Fitting a nanobody to a PadR family regulator

How do you grip a surface that mixes greasy side chains with charged ones? Nonpolar groups gain from being covered, while polar groups pay for losing water unless they find a partner. That is the problem at this site on a PadR family transcriptional regulator from Alphaproteobacteria, where tryptophan and isoleucine lie among acids and amides. Every structure and binding change here comes from computer modelling, and none is measured.

The target sequence is MARAPNTSPQAIKLFSAMVSGANQWRHGYDLMQASGLKSGTLYPLLIRLTESDLLESQWSETEGGRPRARQVYRLTKNGISFASSLLAEECVRDLFKPVASP

The starting nanobody is QVQLVESGGGLVQAGDSLRLSCAASGLTFSRVQSGWFRQAPGREREFVASINRSGTTNYGTDSVKGRFAISRDNAKNTMYLQMNSLKPEDTAVYYCAANVPSRSGQPTDYWGQGTQVTVSS

Folding the sequences together gives this model.
């Protein structure tokens, strides 16, 4: 079932984690902990949001002497605007529709 | 199949400039993050410079910032590293790299074979 891009419950969790400290570059595993998303959900979402210009990524030098850089992520200016509007709308409307029972 | 091919390396004197090129096939540089890494003999490979989809650049150390400049030419699908005021410490094999997103998992890094840069004092 298709839905409007970048408005899923998973996206809302990620945006909530990223809006606080939006200027900071964050590693994926830090974002998993902050958002509660698992890697199998987080990384495809990071890719889609980056392709939508709501996030950007870059290589960052590896801590601890490893030479390989790791990817870090942050909200773009467009991403901050989008996330702020979405989270404000979520707060005003309380919640989206209830989760359906199995 | 993704291939990255570096060129432009060579032997130069301290203070000289070089421009490295990386030609890509199987990917489009404007749609991915790409960059340069280098490895000197007996040392670990280190990050030099990157340019992401939005054109944001990043540099590995302050010593290369201001002397090196990364750029890309979307029409030629080619990435460049302009290296100015070269020092013997810049002697290394320079690698072109691209970080290509995968929708099913973590991104895949692709690497070129490298081009030697030697800076004599």
């Amino acid at each position: 079932m298709a839905r409007a891009p970048n408005t899923s419950p998973q996206a809302i969790k990620l945006f909530s984690a990223m809006v606080s400290g939006a200027n900071q570059w964050r590693h994926g595993y830090d974002l998993m902990q902050a958002s509660g998303l698992k890697s199998g959900t987080l990384y495809p979402l990071l890719i889609r949001l980056t392709e939508s210009d709501l996030l950007e990524s870059q290589w960052s030098e590896t801590e601890g002497g490893r030479p390989r850089a790791r990817q870090v992520y942050r909200l773009t200016k467009n991403g901050i605007s989008f996330a702020s509007s979405l989270l404000a709308e979520e707060c005003v409307r309380d919640l989206f529709k209830p989760v359906a029972s199995p | 199949q993704v291939q990255l091919v570096e060129s432009g390396g060579g032997l130069v004197q301290a203070g000289d400039s070089l421009r490295l090129s990386c030609a890509a096939s199987g990917l489009t540089f404007s749609r991915v993050q790409s960059g340069w890494f280098r490895q000197a003999p007996g040392r670990e490979r280190e990050f030099v410079a990157s340019i992401n989809r939005s054109g944001t650049t990043n540099y590995g150390t302050d010593s290369v910032k201001g002397r090196f400049a990364i750029s890309r030419d979307n029409a030629k699908n080619t990435m460049y590293l302009q290296m100015n005021s070269l020092k013997p410490e810049d002697t290394a094999v320079y690698y072109c790299a691209a970080n290509v997103p995968s929708r099913s998992g973590q991104p895949t890094d692709y690497w070129g074979q490298g081009t030697q840069v030697t800076v004599s004092s």

Numbering runs sequentially along each chain, with no antibody scheme. At the start, the binder's Q33, F37, F47, S50 and N99 surround the target's W59, its CDR2 loop hydrogen bonds to the target's E56, and CDR3 reaches the helix bearing the target's I47. Each variant changes the reference, meaning the best design so far.

The binder's A97, at the base of CDR3, grazes the target's W59. Does A to T at position 97 leave the target held more firmly? No, less firmly, by prediction. Threonine makes fuller contact with W59, but its branched side chain may crowd a tight space. We keep alanine.

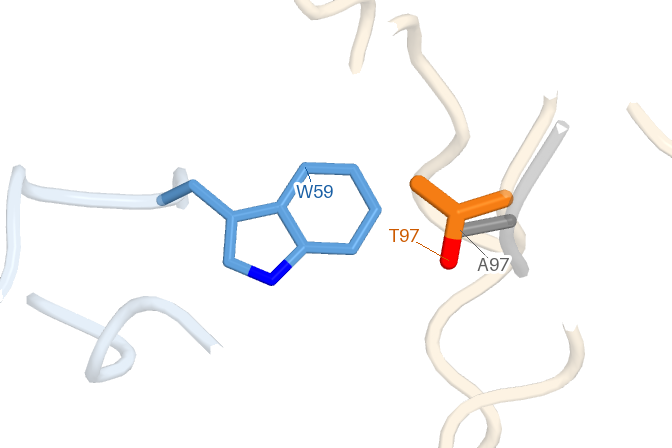
A to T at position 97 beside the target's W59, with the old side chain gray, the new one orange and target residues blue. In every panel, a dashed line is a polar contact in that particular model; the text goes by what most predictions agree on, which may be fewer bonds.

The binder's P107, in CDR3, has no consistent target contact. If we built P to L at position 107, would it beat the reference? Most likely, yes, the model says. Leucine rests against the target's I47, plausibly covering a nonpolar patch that proline misses. Elsewhere, the binder's R53 gains a salt bridge to the target's D53, and its F47 and P101 meet the target's A69 and E51, respectively. This becomes the reference.

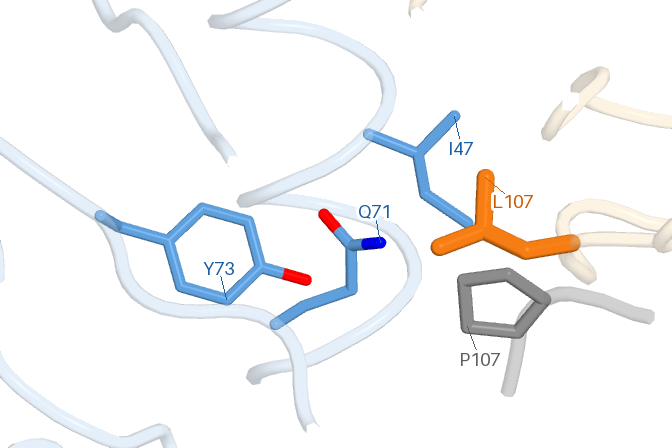
P to L at position 107, with the target's I47, Q71 and Y73.

The binder's N58, in CDR2, lies against the target's Q58 and hydrogen bonds to the backbone of W59, whose side chain the binder's N99 touches from CDR3. What should we expect from N to Y at position 58 with N to S at position 99? Greatly diminished predicted binding. The model cannot place this variant reliably, so we have no new contacts to read. Tyrosine may be unable to keep the backbone bond, but this pair cannot separate the changes. Both are dropped.

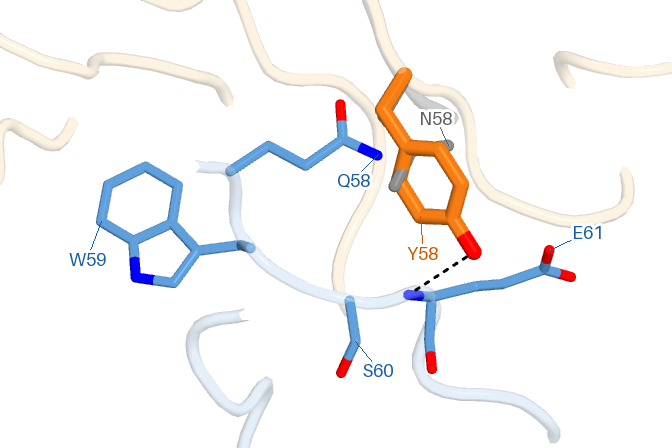
N to Y at position 58, with the target's Q58, W59, S60 and E61.

The binder's R53, in CDR2, pairs with the target's D53 and touches E51, hydrogen bonding to its backbone. Would R to K at position 53 make binding worse or better? Neither, in the prediction. Lysine keeps the salt bridge and bonds to the backbone of the target's T50 instead, suggesting that either positive side chain serves. Arginine stays.

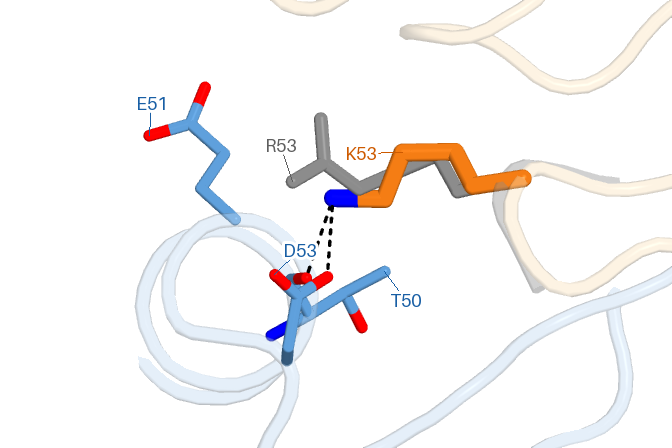
R to K at position 53, with the target's T50, E51 and D53.

The binder's T57, in CDR2, skims the target's Q58, and its Q106, in CDR3, skims I47. True or false: T to A at position 57 with Q to M at position 106 binds about as well as the reference? False; it is predicted to bind worse. Alanine has no lasting contact, methionine still only skims I47, and the binder's T56 loses its hydrogen bond to the target's E56. That loss may matter, whichever change causes it. Neither is kept.

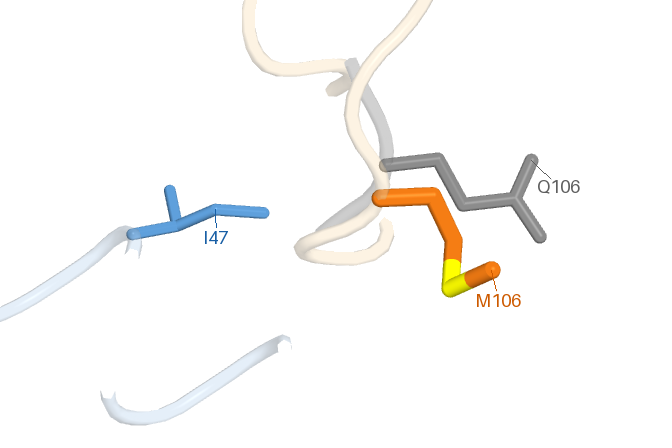
Q to M at position 106, with the target's I47.

Return to the binder's A97, at the edge of the target's W59. Does A to L at position 97 raise, lower or preserve binding? It lowers predicted binding. Leucine presses against W59, and the binder's Q33 and N99 gain hydrogen bonds, but its F47 leaves the target's A69. Since threonine also falls short, limited room seems a likely explanation. Alanine stays.

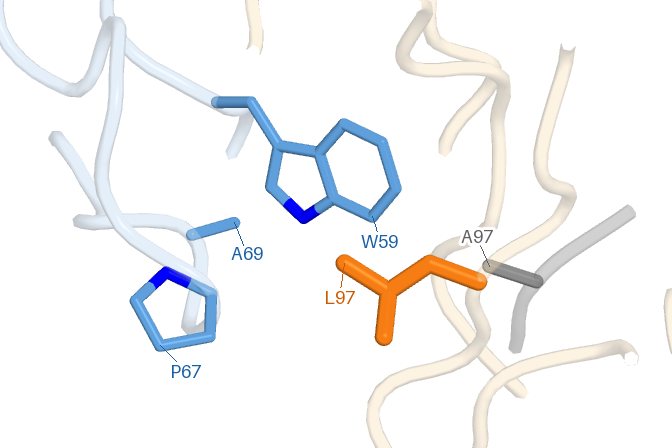
A to L at position 97, with the target's W59, P67 and A69.

The binder's G35, in CDR1, just brushes the target's W59. Does G to P at position 35 tighten the hold? No, the predicted hold is far weaker, and no trustworthy arrangement of the complex emerges. Proline restricts the backbone and removes its hydrogen bond donor, which could distort the strand beneath W59. We keep glycine.

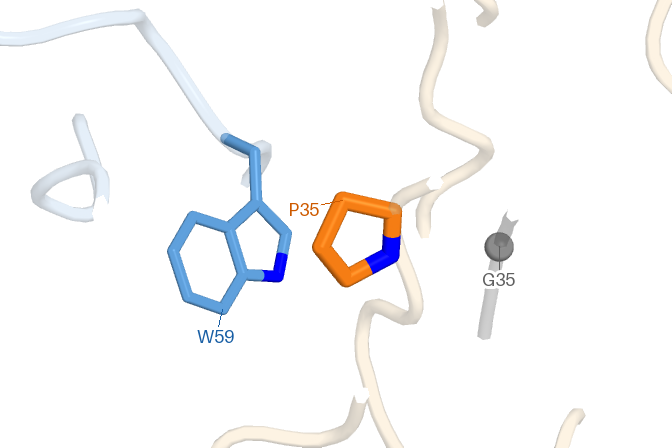
G to P at position 35, with the target's W59.

The binder's S50, in CDR2, sits against the target's W59. Would S to T at position 50 outdo the reference? Probably not; it falls short in the model. Threonine keeps that contact, and the binder's F47 additionally reaches the target's S60. The contacts do not explain the drop, though an extra methyl group might crowd the tryptophan. Serine stays.

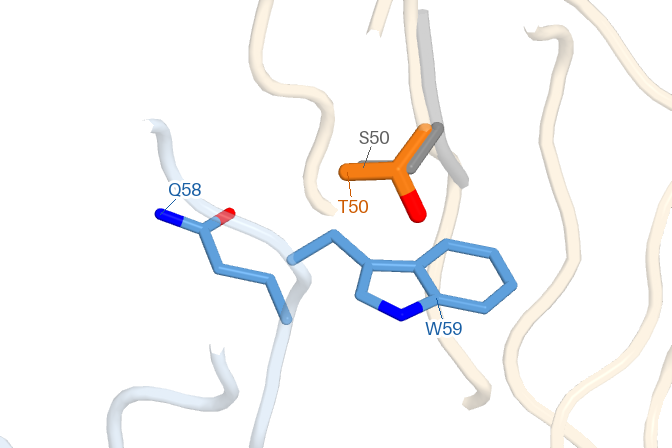
S to T at position 50, with the target's Q58 and W59.

The binder's T57 is marginally in touch with the target's Q58, as its D109, in CDR3, is with W59. What do we expect from T to R at position 57 with D to S at position 109? Probably unchanged binding. Arginine remains marginal and serine has no regular contact. Both positions may be peripheral here, or their effects may cancel. The reference stands.

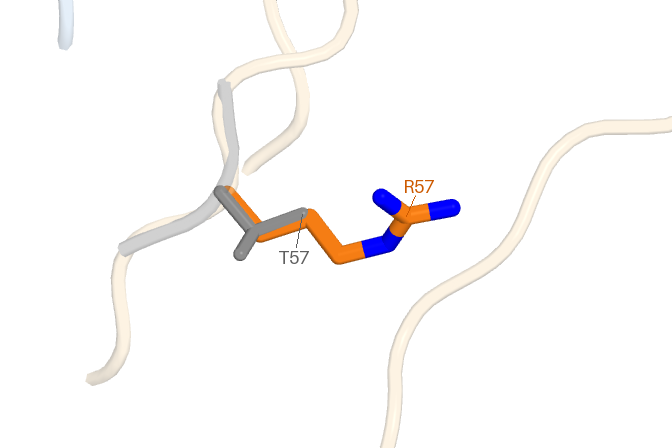
T to R at position 57, with no target residue near enough to be drawn.

The binder's Q33, in CDR1, lies against the target's Q58 and W59 and hydrogen bonds to Q71 and the W59 backbone. Its G105, in CDR3, grazes the target's P44 and I47. Would Q to L at position 33 with G to L at position 105 be worse or better? Better, by prediction. L33 gives up the hydrogen bonds but nestles against Q58, W59 and Q71, while L105 covers P44 and I47. The binder's N99 now bonds to the target's Q71. Added nonpolar burial is a plausible reason, though neither leucine can be credited alone. This pair enters the reference.

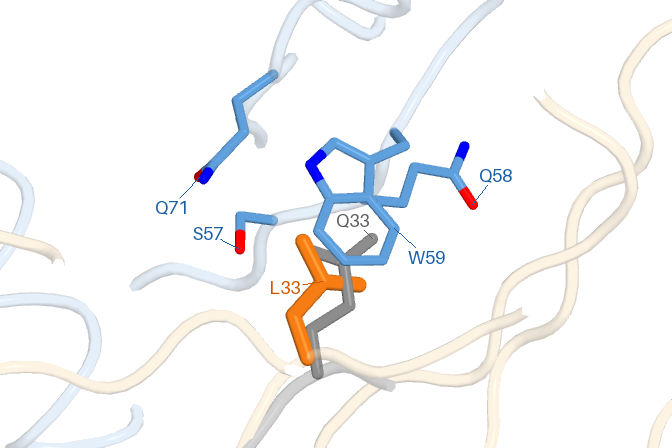
Q to L at position 33, with the target's S57, Q58, W59 and Q71.

In this reference, the binder's R53 still forms its salt bridge with the target's D53. True or false: R to K at position 53 now binds about equally well? True, according to the model. Lysine retains the bridge, although the binder's S50 loses contact with the target's W59. Again the charge seems to matter more than the group carrying it. We keep arginine.

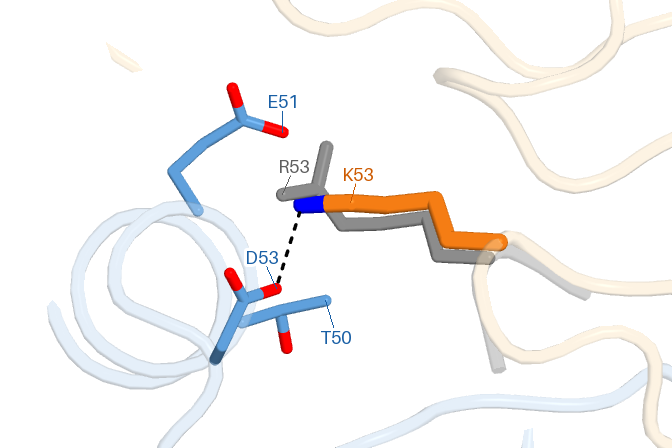
R to K at position 53 in the updated binder, with the target's T50, E51 and D53.

The binder's S34, in CDR1, has only a glancing contact with the target's W59. Does S to F at position 34 raise, lower or preserve binding? It sharply lowers predicted binding. Phenylalanine gets no better purchase on W59, and the binder's N58 no longer rests on the target's Q58. This position usually faces into a nanobody's core, so a large ring may displace the surrounding loops. Serine stays.

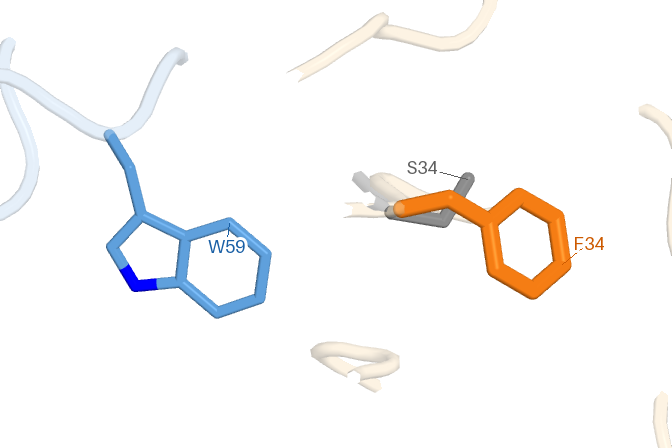
S to F at position 34, with the target's W59.

The binder's L107 rests on the target's I47. Does L to F at position 107 hold the target more firmly? No, the computed hold is less firm. Phenylalanine touches both I47 and the target's Y73, so lost contact is not the explanation. Perhaps a flat ring fits less comfortably than leucine, which we keep.

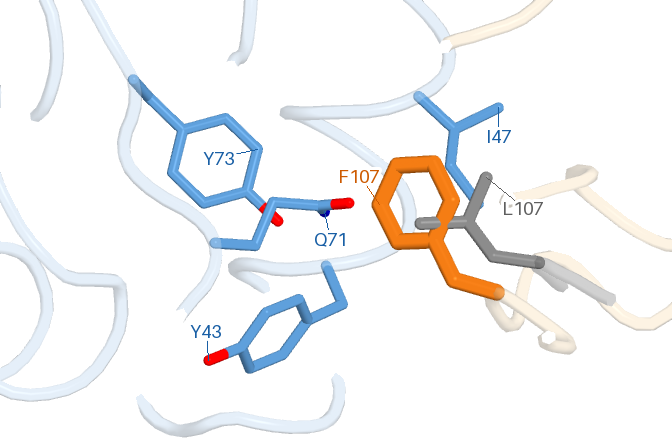
L to F at position 107, with the target's Y43, I47, Q71 and Y73.

The binder's P101, in CDR3, lies against the target's E51, and its T57 skims Q58. Would T to V at position 57 with P to R at position 101 beat the reference? Probably not; it is predicted to fall short. Valine stays peripheral, while arginine touches the target's I47 and forms a salt bridge with E51. An exposed bridge may not repay the loss of proline's rigidity, but valine could also be responsible. Both are dropped.

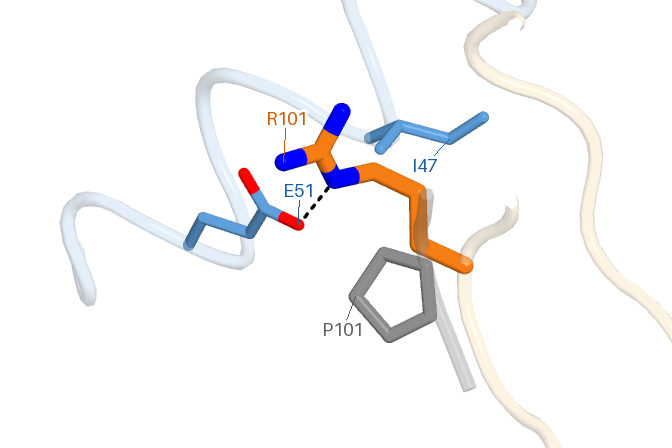
P to R at position 101, with the target's I47 and E51.

The binder's Q106 makes only slight contact with the target's I47. What is the expected outcome of Q to D at position 106? Much diminished binding. Aspartate finds no stable partner, and the binder's P101 comes away from the target's E51. A negative charge may be unwelcome near this acidic residue, or may reshape CDR3. Glutamine stays.

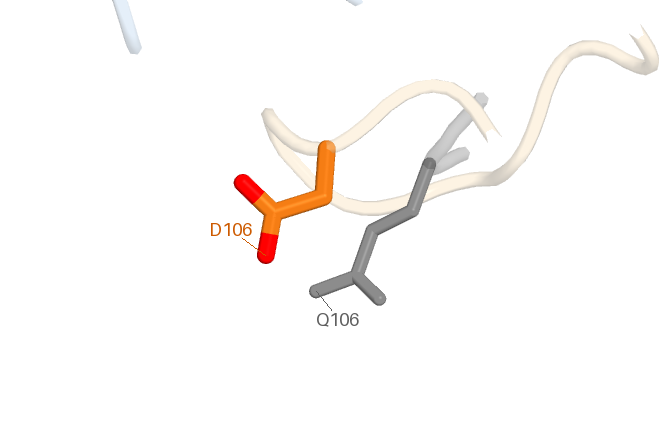
Q to D at position 106, with the old binder laid onto the new pose and no target residue near enough to be drawn.

Consider again the binder's P101, against the target's E51. Would P to W at position 101 make binding worse or better? Far worse, by prediction. Tryptophan meets the target's I47 instead, and the binder's L107 loses its own contact there. The ring seems to displace a useful neighbor, and, as with arginine, the loop may miss proline's stiffness. We keep proline.

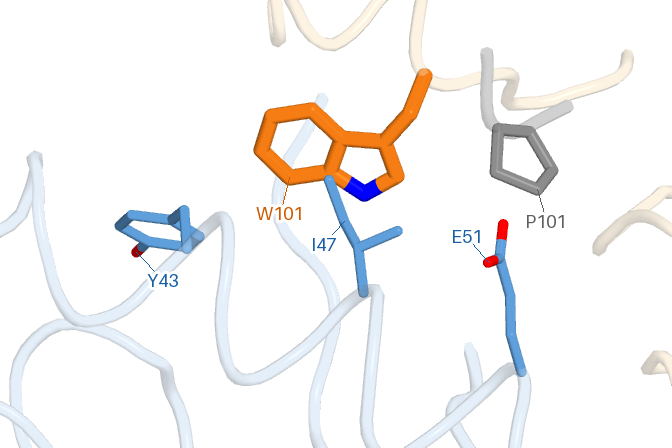
P to W at position 101, with the target's Y43, I47 and E51.

The binder's N99 touches the target's W59 and hydrogen bonds to Q71. True or false: N to S at position 99, by itself, binds about as well as the reference? False; it is predicted to bind better. Serine keeps the Q71 bond while withdrawing from W59, perhaps relieving crowding. This casts suspicion on tyrosine in the earlier pairing with position 58, although the background has since changed. Serine joins the reference.

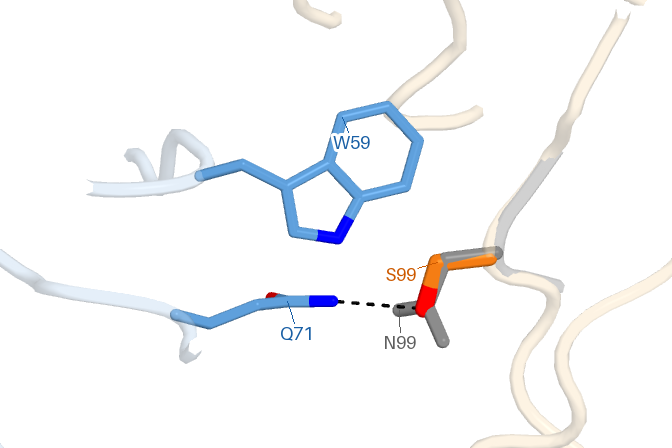
N to S at position 99, with the target's W59 and Q71.

The binder's N52, in CDR2, hydrogen bonds to the target's E56 and the backbone of S57, and its S99 bonds to Q71. Does N to K at position 52 with S to Q at position 99 raise, lower or preserve binding? It greatly lowers predicted binding, and the model settles on no dependable complex. Lysine may overshoot asparagine's partners, and glutamine may crowd the space beside the target's W59, but we cannot apportion the effect. Neither is kept.

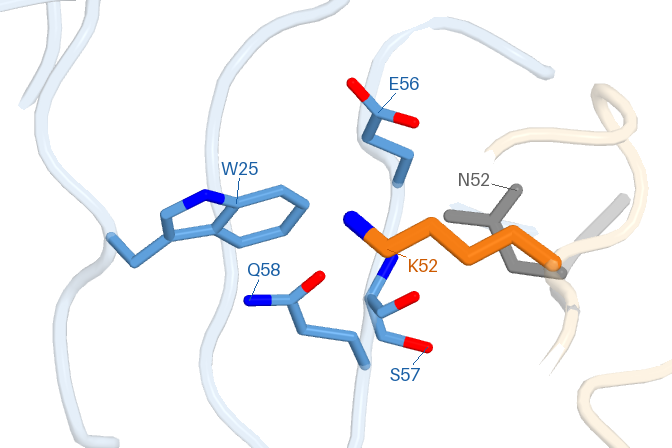
N to K at position 52, with the variant laid onto the earlier design's pose beside the target's W25, E56, S57 and Q58.

The best design overall carries Q to L at position 33, N to S at position 99, G to L at position 105 and P to L at position 107. It is predicted to bind far better than the start, with a confidently modelled interface.

Its sequence is QVQLVESGGGLVQAGDSLRLSCAASGLTFSRVLSGWFRQAPGREREFVASINRSGTTNYGTDSVKGRFAISRDNAKNTMYLQMNSLKPEDTAVYYCAASVPSRSLQLTDYWGQGTQVTVSS

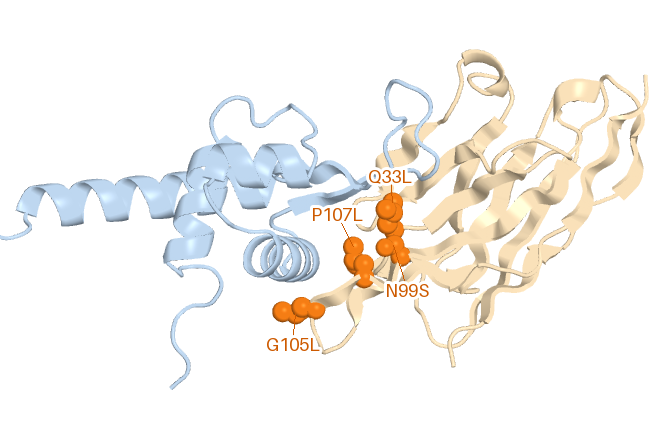
The whole final complex, with the target pale blue, the binder pale orange and side chains that differ from the start as orange spheres.

So what does this target want? The predictions favor enclosing its W59 with the binder's L33, F37 and F47, while positions 34, 35, 50 and 97 stay small and a serine at 99 bonds to the target's Q71. Along the target's helix, they favor leucines at binder positions 105 and 107, covering P44 and I47, though the leucines at 33 and 105 are supported only as a pair. The binder's P101 sits against the target's E51.

They also favor retaining the polar contacts: the binder's N52, S54 and T56 bonding to the target's E56, its N58 bonding to the W59 backbone, and arginine or lysine at 53 facing the target's D53. The binder's D109 pairs with the target's R68 in the final model, though that bridge's worth is untested. The predictions argue against extra bulk at binder positions 34, 50 and 97, proline at 35, aromatic rings at 101 or 107, and aspartate at 106. On this surface, an added contact appears to help only when there is room for it.